Researcher: The target is the thiamine biosynthesis protein ThiS from an unclassified Bacteroidota: MKINLNNREATFEVTDLTIAEVISTCNFTYKRLVVRLNGKVVRSEDHEITRVNDGDKLEVIHLMAGG

The starting nanobody, numbered sequentially along its chain, is: DVQLVESGGGLVQAGGSLRLSCAASGFTLSRSVEYWGRQAPGKGREWVSGITQDGAYTAYASSVKGRFTISRDNAKNTLYLQMNNLKPEDTALYYCVKAEAEPISSGGKLIVRIYWGQGTQVTVSS

Predicted starting complex, target first:
Amino acid sequence: MKINLNNREATFEVTDLTIAEVISTCNFTYKRLVVRLNGKVVRSEDHEITRVNDGDKLEVIHLMAGG
Amino acid sequence: DVQLVESGGGLVQAGGSLRLSCAASGFTLSRSVEYWGRQAPGKGREWVSGITQDGAYTAYASSVKGRFTISRDNAKNTLYLQMNNLKPEDTALYYCVKAEAEPISSGGKLIVRIYWGQGTQVTVSS
Repeated sequence: MKINLNNREATFEVTDLTIAEVISTCNFTYKRLVVRLNGKVVRSEDHEITRVNDGDKLEVIHLMAGG
Repeated sequence: DVQLVESGGGLVQAGGSLRLSCAASGFTLSRSVEYWGRQAPGKGREWVSGITQDGAYTAYASSVKGRFTISRDNAKNTLYLQMNNLKPEDTALYYCVKAEAEPISSGGKLIVRIYWGQGTQVTVSS
């Protein structure tokens, strides 16, 4: 599977993964994330069921806490 | 050779507890990240819980939050899943997964190498 992850080409040696699995495999913090799949925001409860496929664009953005 | 060996599965009554272990061997990894997945009969793989490389952050699927606890022992290269208050819908083959994100020398590409265990069966009777 080859995707655009945060404006970088990323190759995963599998056919597909859920968003939650991508977050796990790339060592994101799991905290305060905004995730967009092909331009659409995906709610955190949907990360575990939403699949990422070859050619997709995934953005994983850490939000800063207000200060 | 890279091997992930899960253990601790079995048959348990609803409301019971199990602790799964995942031991890794054959790795010469300088960096790895880990998560648990499961697969119920006739269903696709489901992400269950993940933990960051340093153990500072954990996350859980909504269906297991509050009942399952992921942990890791880096000295033993072992991942754990403590499962409490088990329900029949938790019945599945549980897999540990290790991933390694390698630096890419060409074009800014990222290669994520993924290693899968064979799984350990968890069966929860009502």

Modeller: Every structure and outcome here is computed, with no laboratory measurement behind it.

Researcher: I need a binder at least as good as the start. Is A to G at position 99 predicted to clear that bar?

Modeller: Yes, it roughly matches it. In CDR3, A99 rests against the target's helix at T25, which glycine only grazes, so the methyl group seems dispensable. The start remains the parent, the design we build on.

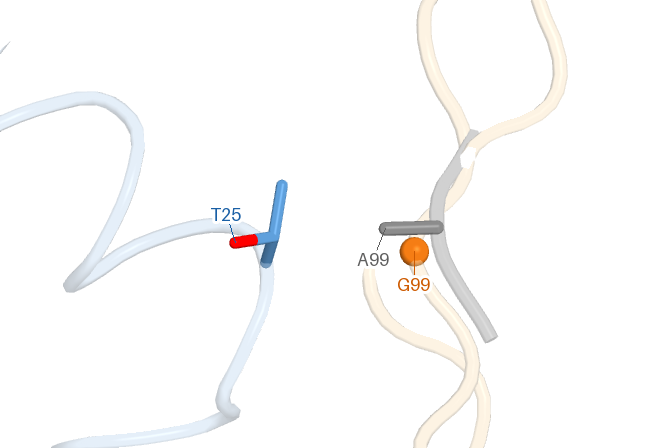
A to G at position 99 beside target T25, with old side chains gray, new ones orange and target residues blue. Dashes in these pictures mark polar contacts in a single prediction; the text counts only contacts that most of the models share.

Researcher: What is the verdict on E to M at position 34, A to G at 99, A to M at 101 and P to I at 103?

Modeller: Strongly beneficial in the prediction, and this becomes the parent. M101 reaches the target's C26, a plausible hydrophobic gain over alanine. M34 and I103 newly brush target Y30 and R8, and the backbone hydrogen bond to target N27 passes from binder Q53 to V33. No single change can claim the credit.

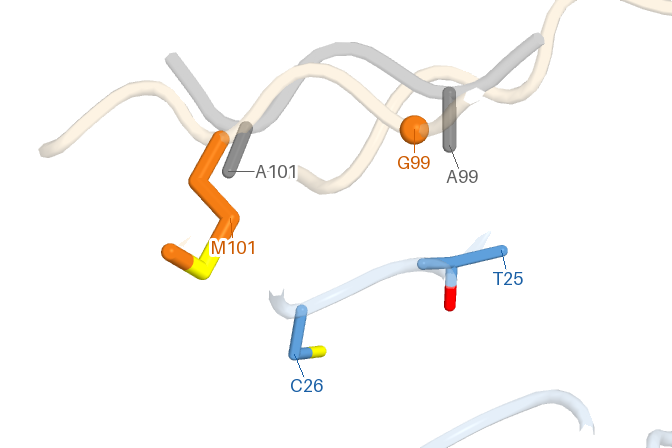
The changes at positions 101 and 99, with target T25 and C26.

Researcher: Is binding predicted to improve with A to L at position 59, M to F at 101, G to A at 108 and I to M at 114?

Modeller: No, it is much worse. F101 and M114 keep their predecessors' partners, but L59 loses alanine's contact with the target's Y30. Binder V33 and T52 also leave Y30, and V33 loses its bond to target N27. Crowding near Y30 may be responsible.

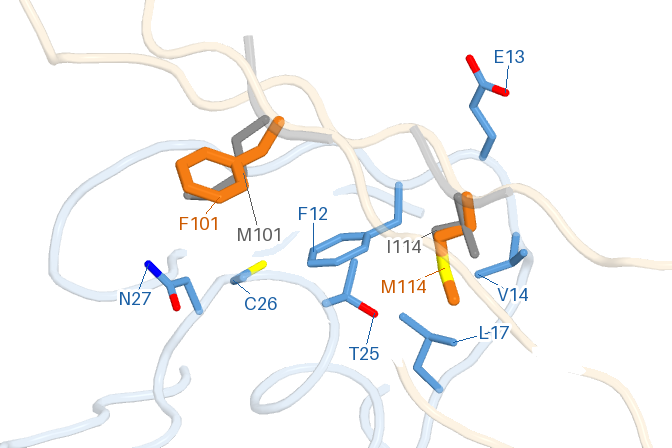
The changes at positions 114 and 101, with target V14, L17, T25 and C26.

Researcher: Is the predicted effect on affinity positive, negative or null for R to E at position 31, I to L at 103 and G to N at 108?

Modeller: Positive, so these are carried forward. L103 settles against the target's R8, which isoleucine only skimmed, perhaps fitting arginine's hydrocarbon stem better. N108 gives up glycine's backbone bond to R8, and position 31 stays marginal. Their contributions can't be separated.

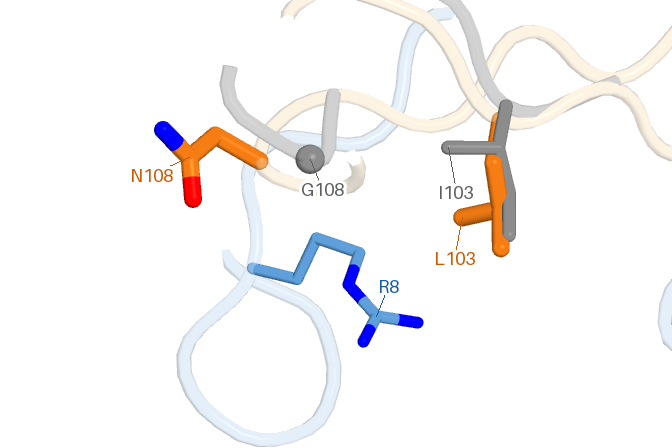
The changes at positions 108 and 103, with target R8.

Researcher: Does T to S at position 52 make a better binder?

Modeller: Yes, it is predicted to, and it joins the parent. This CDR2 residue keeps the target's T29 but releases Y30, which binder Y57 now lies against. Removing a methyl group may let the tyrosines meet.

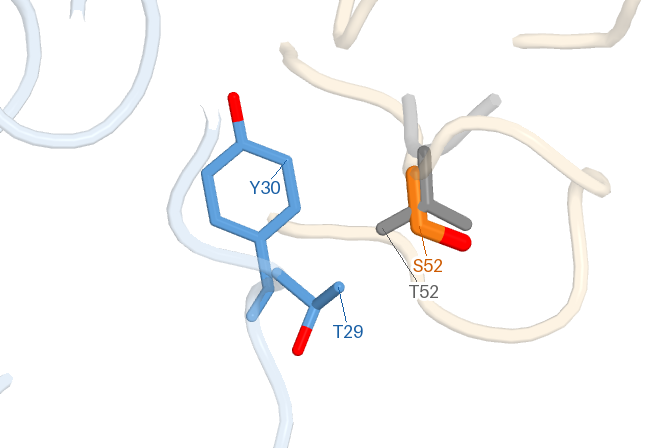
T to S at position 52, with target T29 and Y30.

Researcher: Weaker or stronger with Y to L at position 57, E to W at 100, V to P at 112 and R to P at 113?

Modeller: Far weaker by prediction, with no reliable placement on the target. In the parent, Y57 meets target Y30 and K31, V112 bonds backbone to backbone with target T11, and R113 pairs with target E13. Proline lacks a backbone NH, so it could disrupt this strand pairing, though the other changes may contribute.

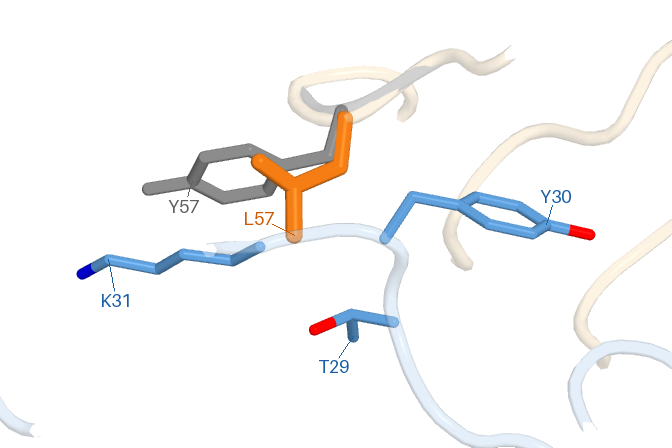
Y to L at position 57, overlaid on the parent's pose, with target T29, Y30 and K31.

Researcher: Does the parent meet its match with Y to Q at position 35, S to N at 52, L to Q at 110 and R to Q at 113?

Modeller: No, the prediction falls far short and gives no trustworthy complex. The parent's Y35 covers target E21 and S24, and L110 covers target R8 and A10. Polar glutamines may replace those surfaces poorly, and Q113 cannot form a salt bridge.

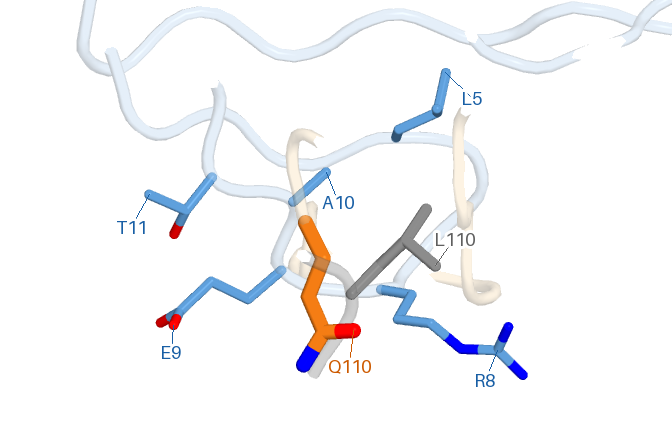
L to Q at position 110, overlaid on the parent's pose, with target R8 through T11.

Researcher: Your verdict on L to V at position 103?

Modeller: Neutral in the prediction, so leucine stays. The shorter valine hardly reaches the target's R8, which suggests that this contact alone matters little.

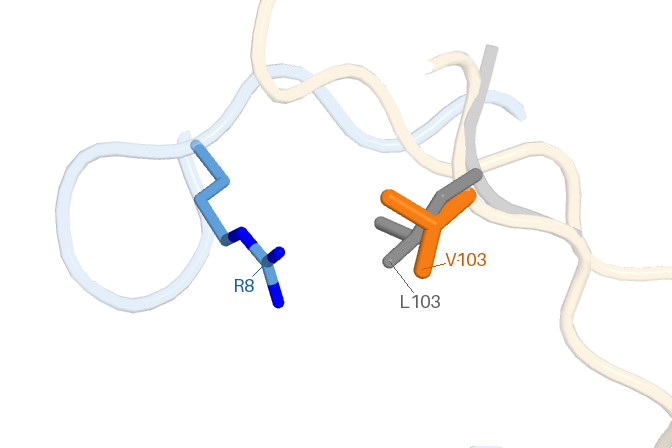
L to V at position 103, with target R8.

Researcher: Does it bind better with G to I at position 107?

Modeller: No, predicted binding is about the same, and the parent stands. Glycine's backbone bond to the target's R8 disappears, but binder N108 bonds to R8 instead, possibly compensating.

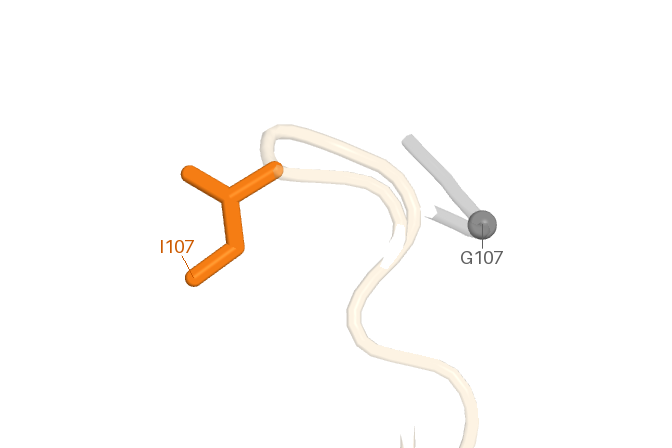
G to I at position 107, with the old binder overlaid on the new pose.

Researcher: Which way does R to N at position 113 move affinity, if at all?

Modeller: The predicted effect is negative. Arginine forms a salt bridge with the target's E13, while the short, uncharged asparagine scarcely reaches it. As the only change, it suggests that length or charge matters here.

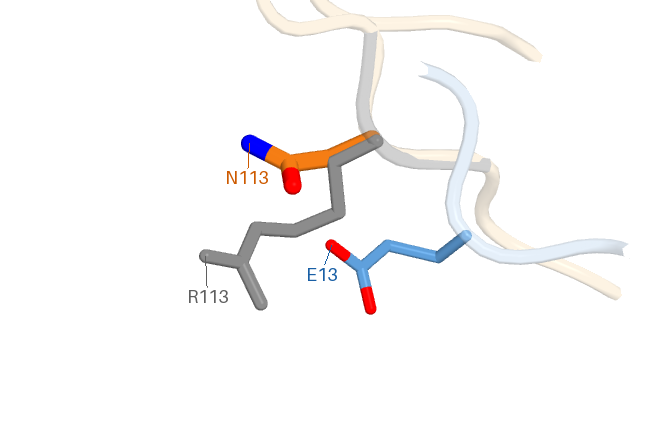
R to N at position 113, with target E13.

Researcher: Do S to D at position 32, S to T at 52, Y to A at 57 and G to D at 107 make a better binder?

Modeller: No, a worse one is predicted. A57 still touches the target's K31 but loses tyrosine's hydrogen bond to it and the contact with Y30. T52 takes up Y30, reversing an earlier favorable change. Both are plausible costs, while neither aspartate makes a firm contact.

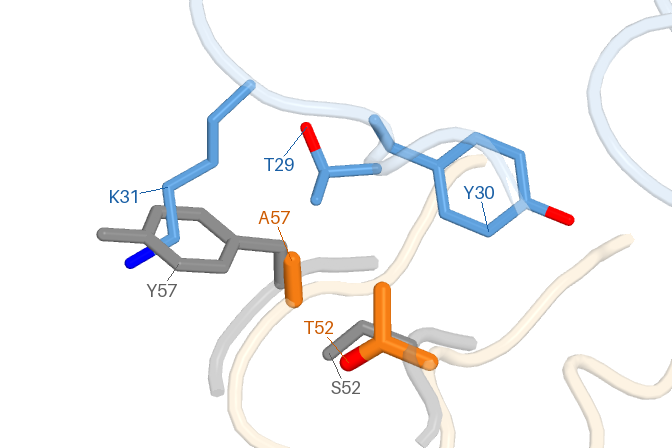
The changes at positions 57 and 52, with target T29, Y30 and K31.

Researcher: Weaker or stronger with Y to W at position 35, G to R at 99 and G to N at 107?

Modeller: Much weaker in the prediction, which finds no dependable binding arrangement. Positions 35 and 99 both face the target's helix, at E21 and S24 and at T25 respectively. Enlarging them together may overfill that space, but I can't single out either.

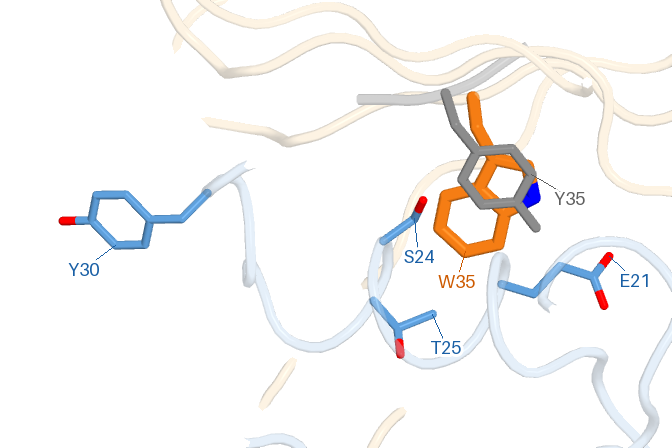
Y to W at position 35, with target E21, S24, T25 and Y30.

Researcher: Is the design at least as good as the parent with Y to S at position 35, L to S at 103, L to F at 110 and I to L at 114?

Modeller: No, it is predicted to fall well short. S35 retains only a faint touch on the target's S24, S103 leaves R8, and L114 loses target L17. Binder W47 also loses its hydrogen bond to S24. F110 preserves leucine's contacts, so thinner packing elsewhere is the likelier cause.

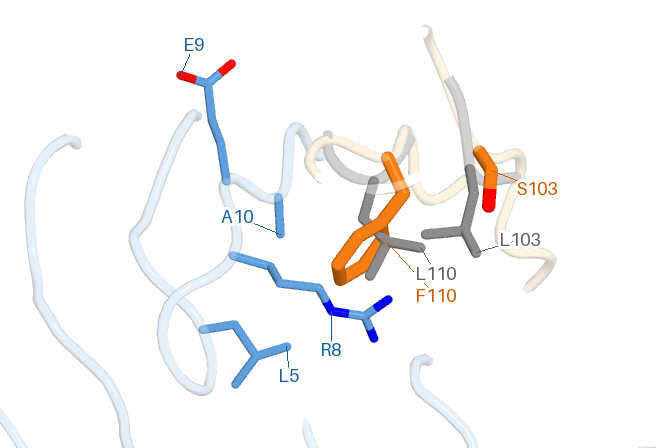
The changes at positions 110 and 103, with target L5, R8, E9 and A10.

Researcher: And the verdict on R to L at position 113?

Modeller: Severely detrimental by prediction, leaving no credible docked structure. Like asparagine, leucine cannot form a salt bridge with the target's E13, and it offers no polar group either. That may explain the direction, though the contacts don't explain so large a drop.

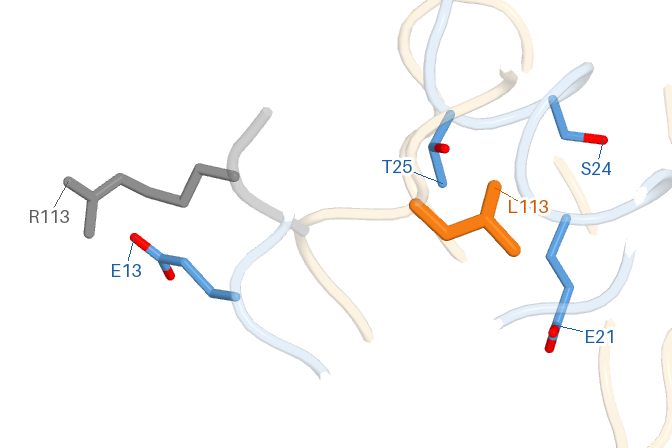
R to L at position 113, overlaid on the parent's pose, with target E13, E21, S24 and T25.

Researcher: Does binding improve with Y to F at position 35, G to P at 50 and G to S at 107?

Modeller: No, it is predicted to worsen. F35 keeps the target's E21 and S24 and adds T25, but binder V33 loses S24, Y30 and its backbone bond to N27. A rigid proline at 50 might shift the neighboring binder residues, although that change isn't isolated.

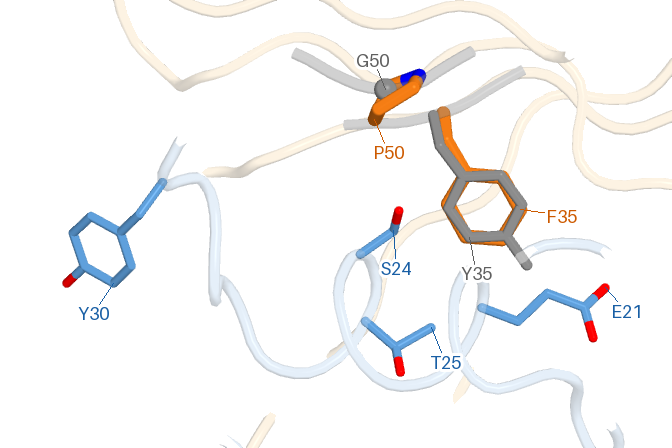
The changes at positions 35 and 50, with target E21, S24, T25 and Y30.

Researcher: Positive, negative or null for S to Y at position 32, V to L at 33, M to Y at 34 and Q to T at 53?

Modeller: Strongly negative in the prediction. T53 gains hydrogen bonds to the target's N27, but L33 loses valine's backbone bond there and its contacts with S24 and Y30. Binder W47 and A59 also leave Y30. A bulkier CDR1 may seat poorly here.

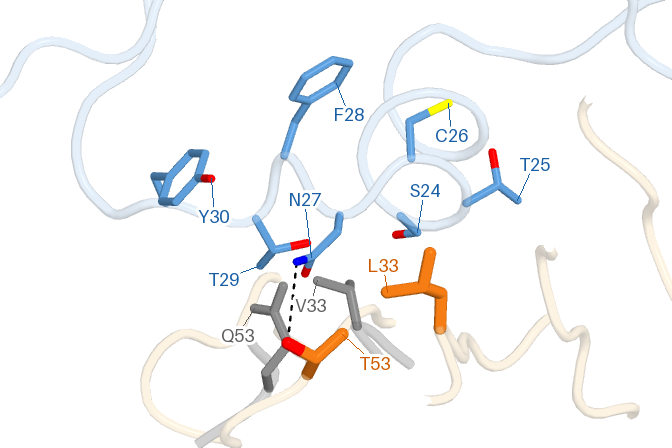
The changes at positions 33 and 53, with target S24 through Y30.

Researcher: Do T to K at position 58, L to Y at 103, L to F at 110 and I to R at 114 improve the binder?

Modeller: No, the predicted binder is worse. R114 gains a salt bridge with the target's E21 but abandons the hydrophobic V14 and L17, possibly a poor trade. Y103 only grazes target R8, F110 again keeps leucine's contacts, and position 58 stays peripheral.

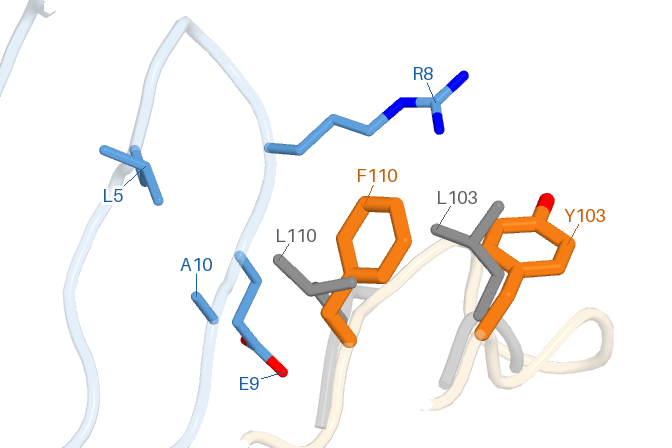
The changes at positions 110 and 103, with target L5, R8, E9 and A10.

Researcher: Weaker or stronger with Y to W at position 35, G to N at 50 and N to L at 108?

Modeller: Stronger by prediction, and this becomes the parent. W35 keeps the target's E21 and S24 and adds a hydrogen bond to T25. N50 bonds to S24 and lies against Y30, which binder V33 and W47 release, while position 108 stays marginal. The new bonds plausibly help together, and tryptophan evidently can fit when 99 remains glycine.

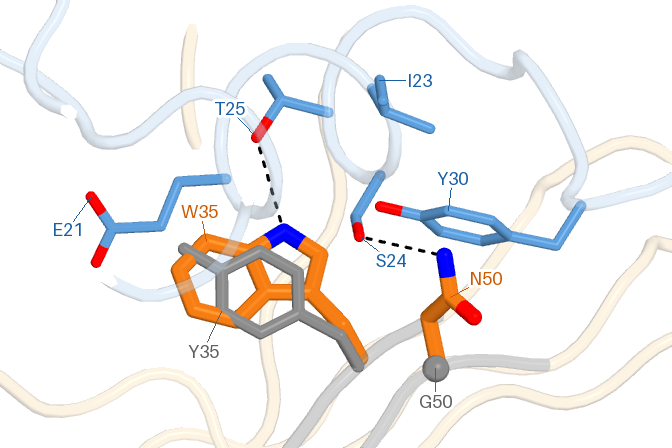
The changes at positions 35 and 50, with target E21, S24, T25 and Y30.

Researcher: Does the design hold the parent's level with K to W at position 109, L to Y at 110 and I to N at 111?

Modeller: No, it falls far below in the prediction, without a convincing bound position. The parent's K109 lies against the target's E9, and L110 pairs backbones with E9 and T11. Rewriting this stretch may upset that pairing, but the responsible change is unclear.

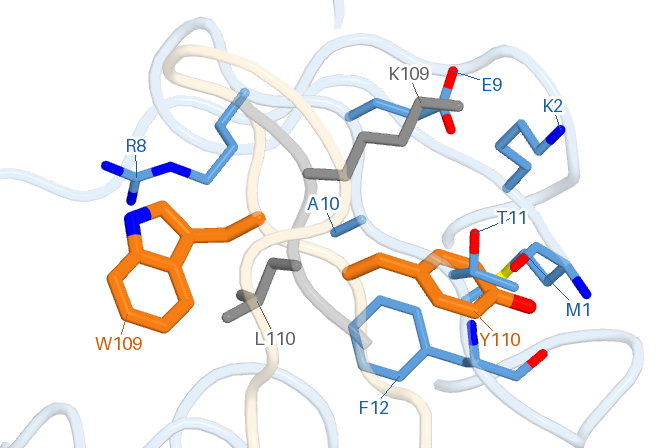
The changes at positions 110 and 109, overlaid on the parent's pose, with target R8 through F12.

Researcher: Which design is best overall?

Modeller: The parent that gained W35, N50 and L108. Its modelled interface is confident, and it is predicted to be far better than the start: DVQLVESGGGLVQAGGSLRLSCAASGFTLSESVMWWGRQAPGKGREWVSNISQDGAYTAYASSVKGRFTISRDNAKNTLYLQMNNLKPEDTALYYCVKGEMELISSGLKLIVRIYWGQGTQVTVSS

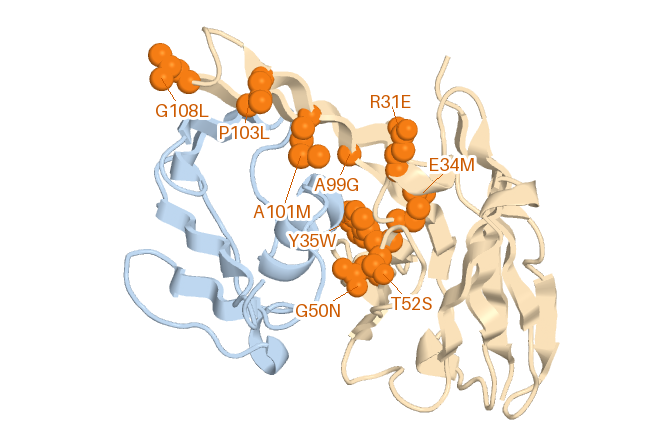
The final complex, with the target pale blue, the binder pale orange and side chains that differ from the start as orange spheres.

Researcher: What does this target want from a binder?

Modeller: The predictions favor a CDR3 that pairs with the target's strand at E9 and T11 through binder L110 and V112. Hydrophobic side chains go with it: I114 against target V14, L17 and T25, and M101 against C26. Arginine is preferred at 113, although its salt bridge with target E13 is not a steady feature of the final model.

On the target's helix, they favor large aromatics at binder 35 and 47, with W35 hydrogen bonding to T25, and W47 and N50 to S24. Along the target's N27 to K31 loop, they favor compact V33, S52 and A59 beside an aromatic Y57. Framework R45 and S62 add polar contacts with target E21 and E48. Binder positions 103, 107 and 108 appear more forgiving.

The predictions disfavor replacing R113 with asparagine or leucine. Less certainly, since these came in combinations, they argue against prolines in the pairing strand or at 50, added bulk at 33, 59 or 99, and polar replacements at 35, 110 or 114.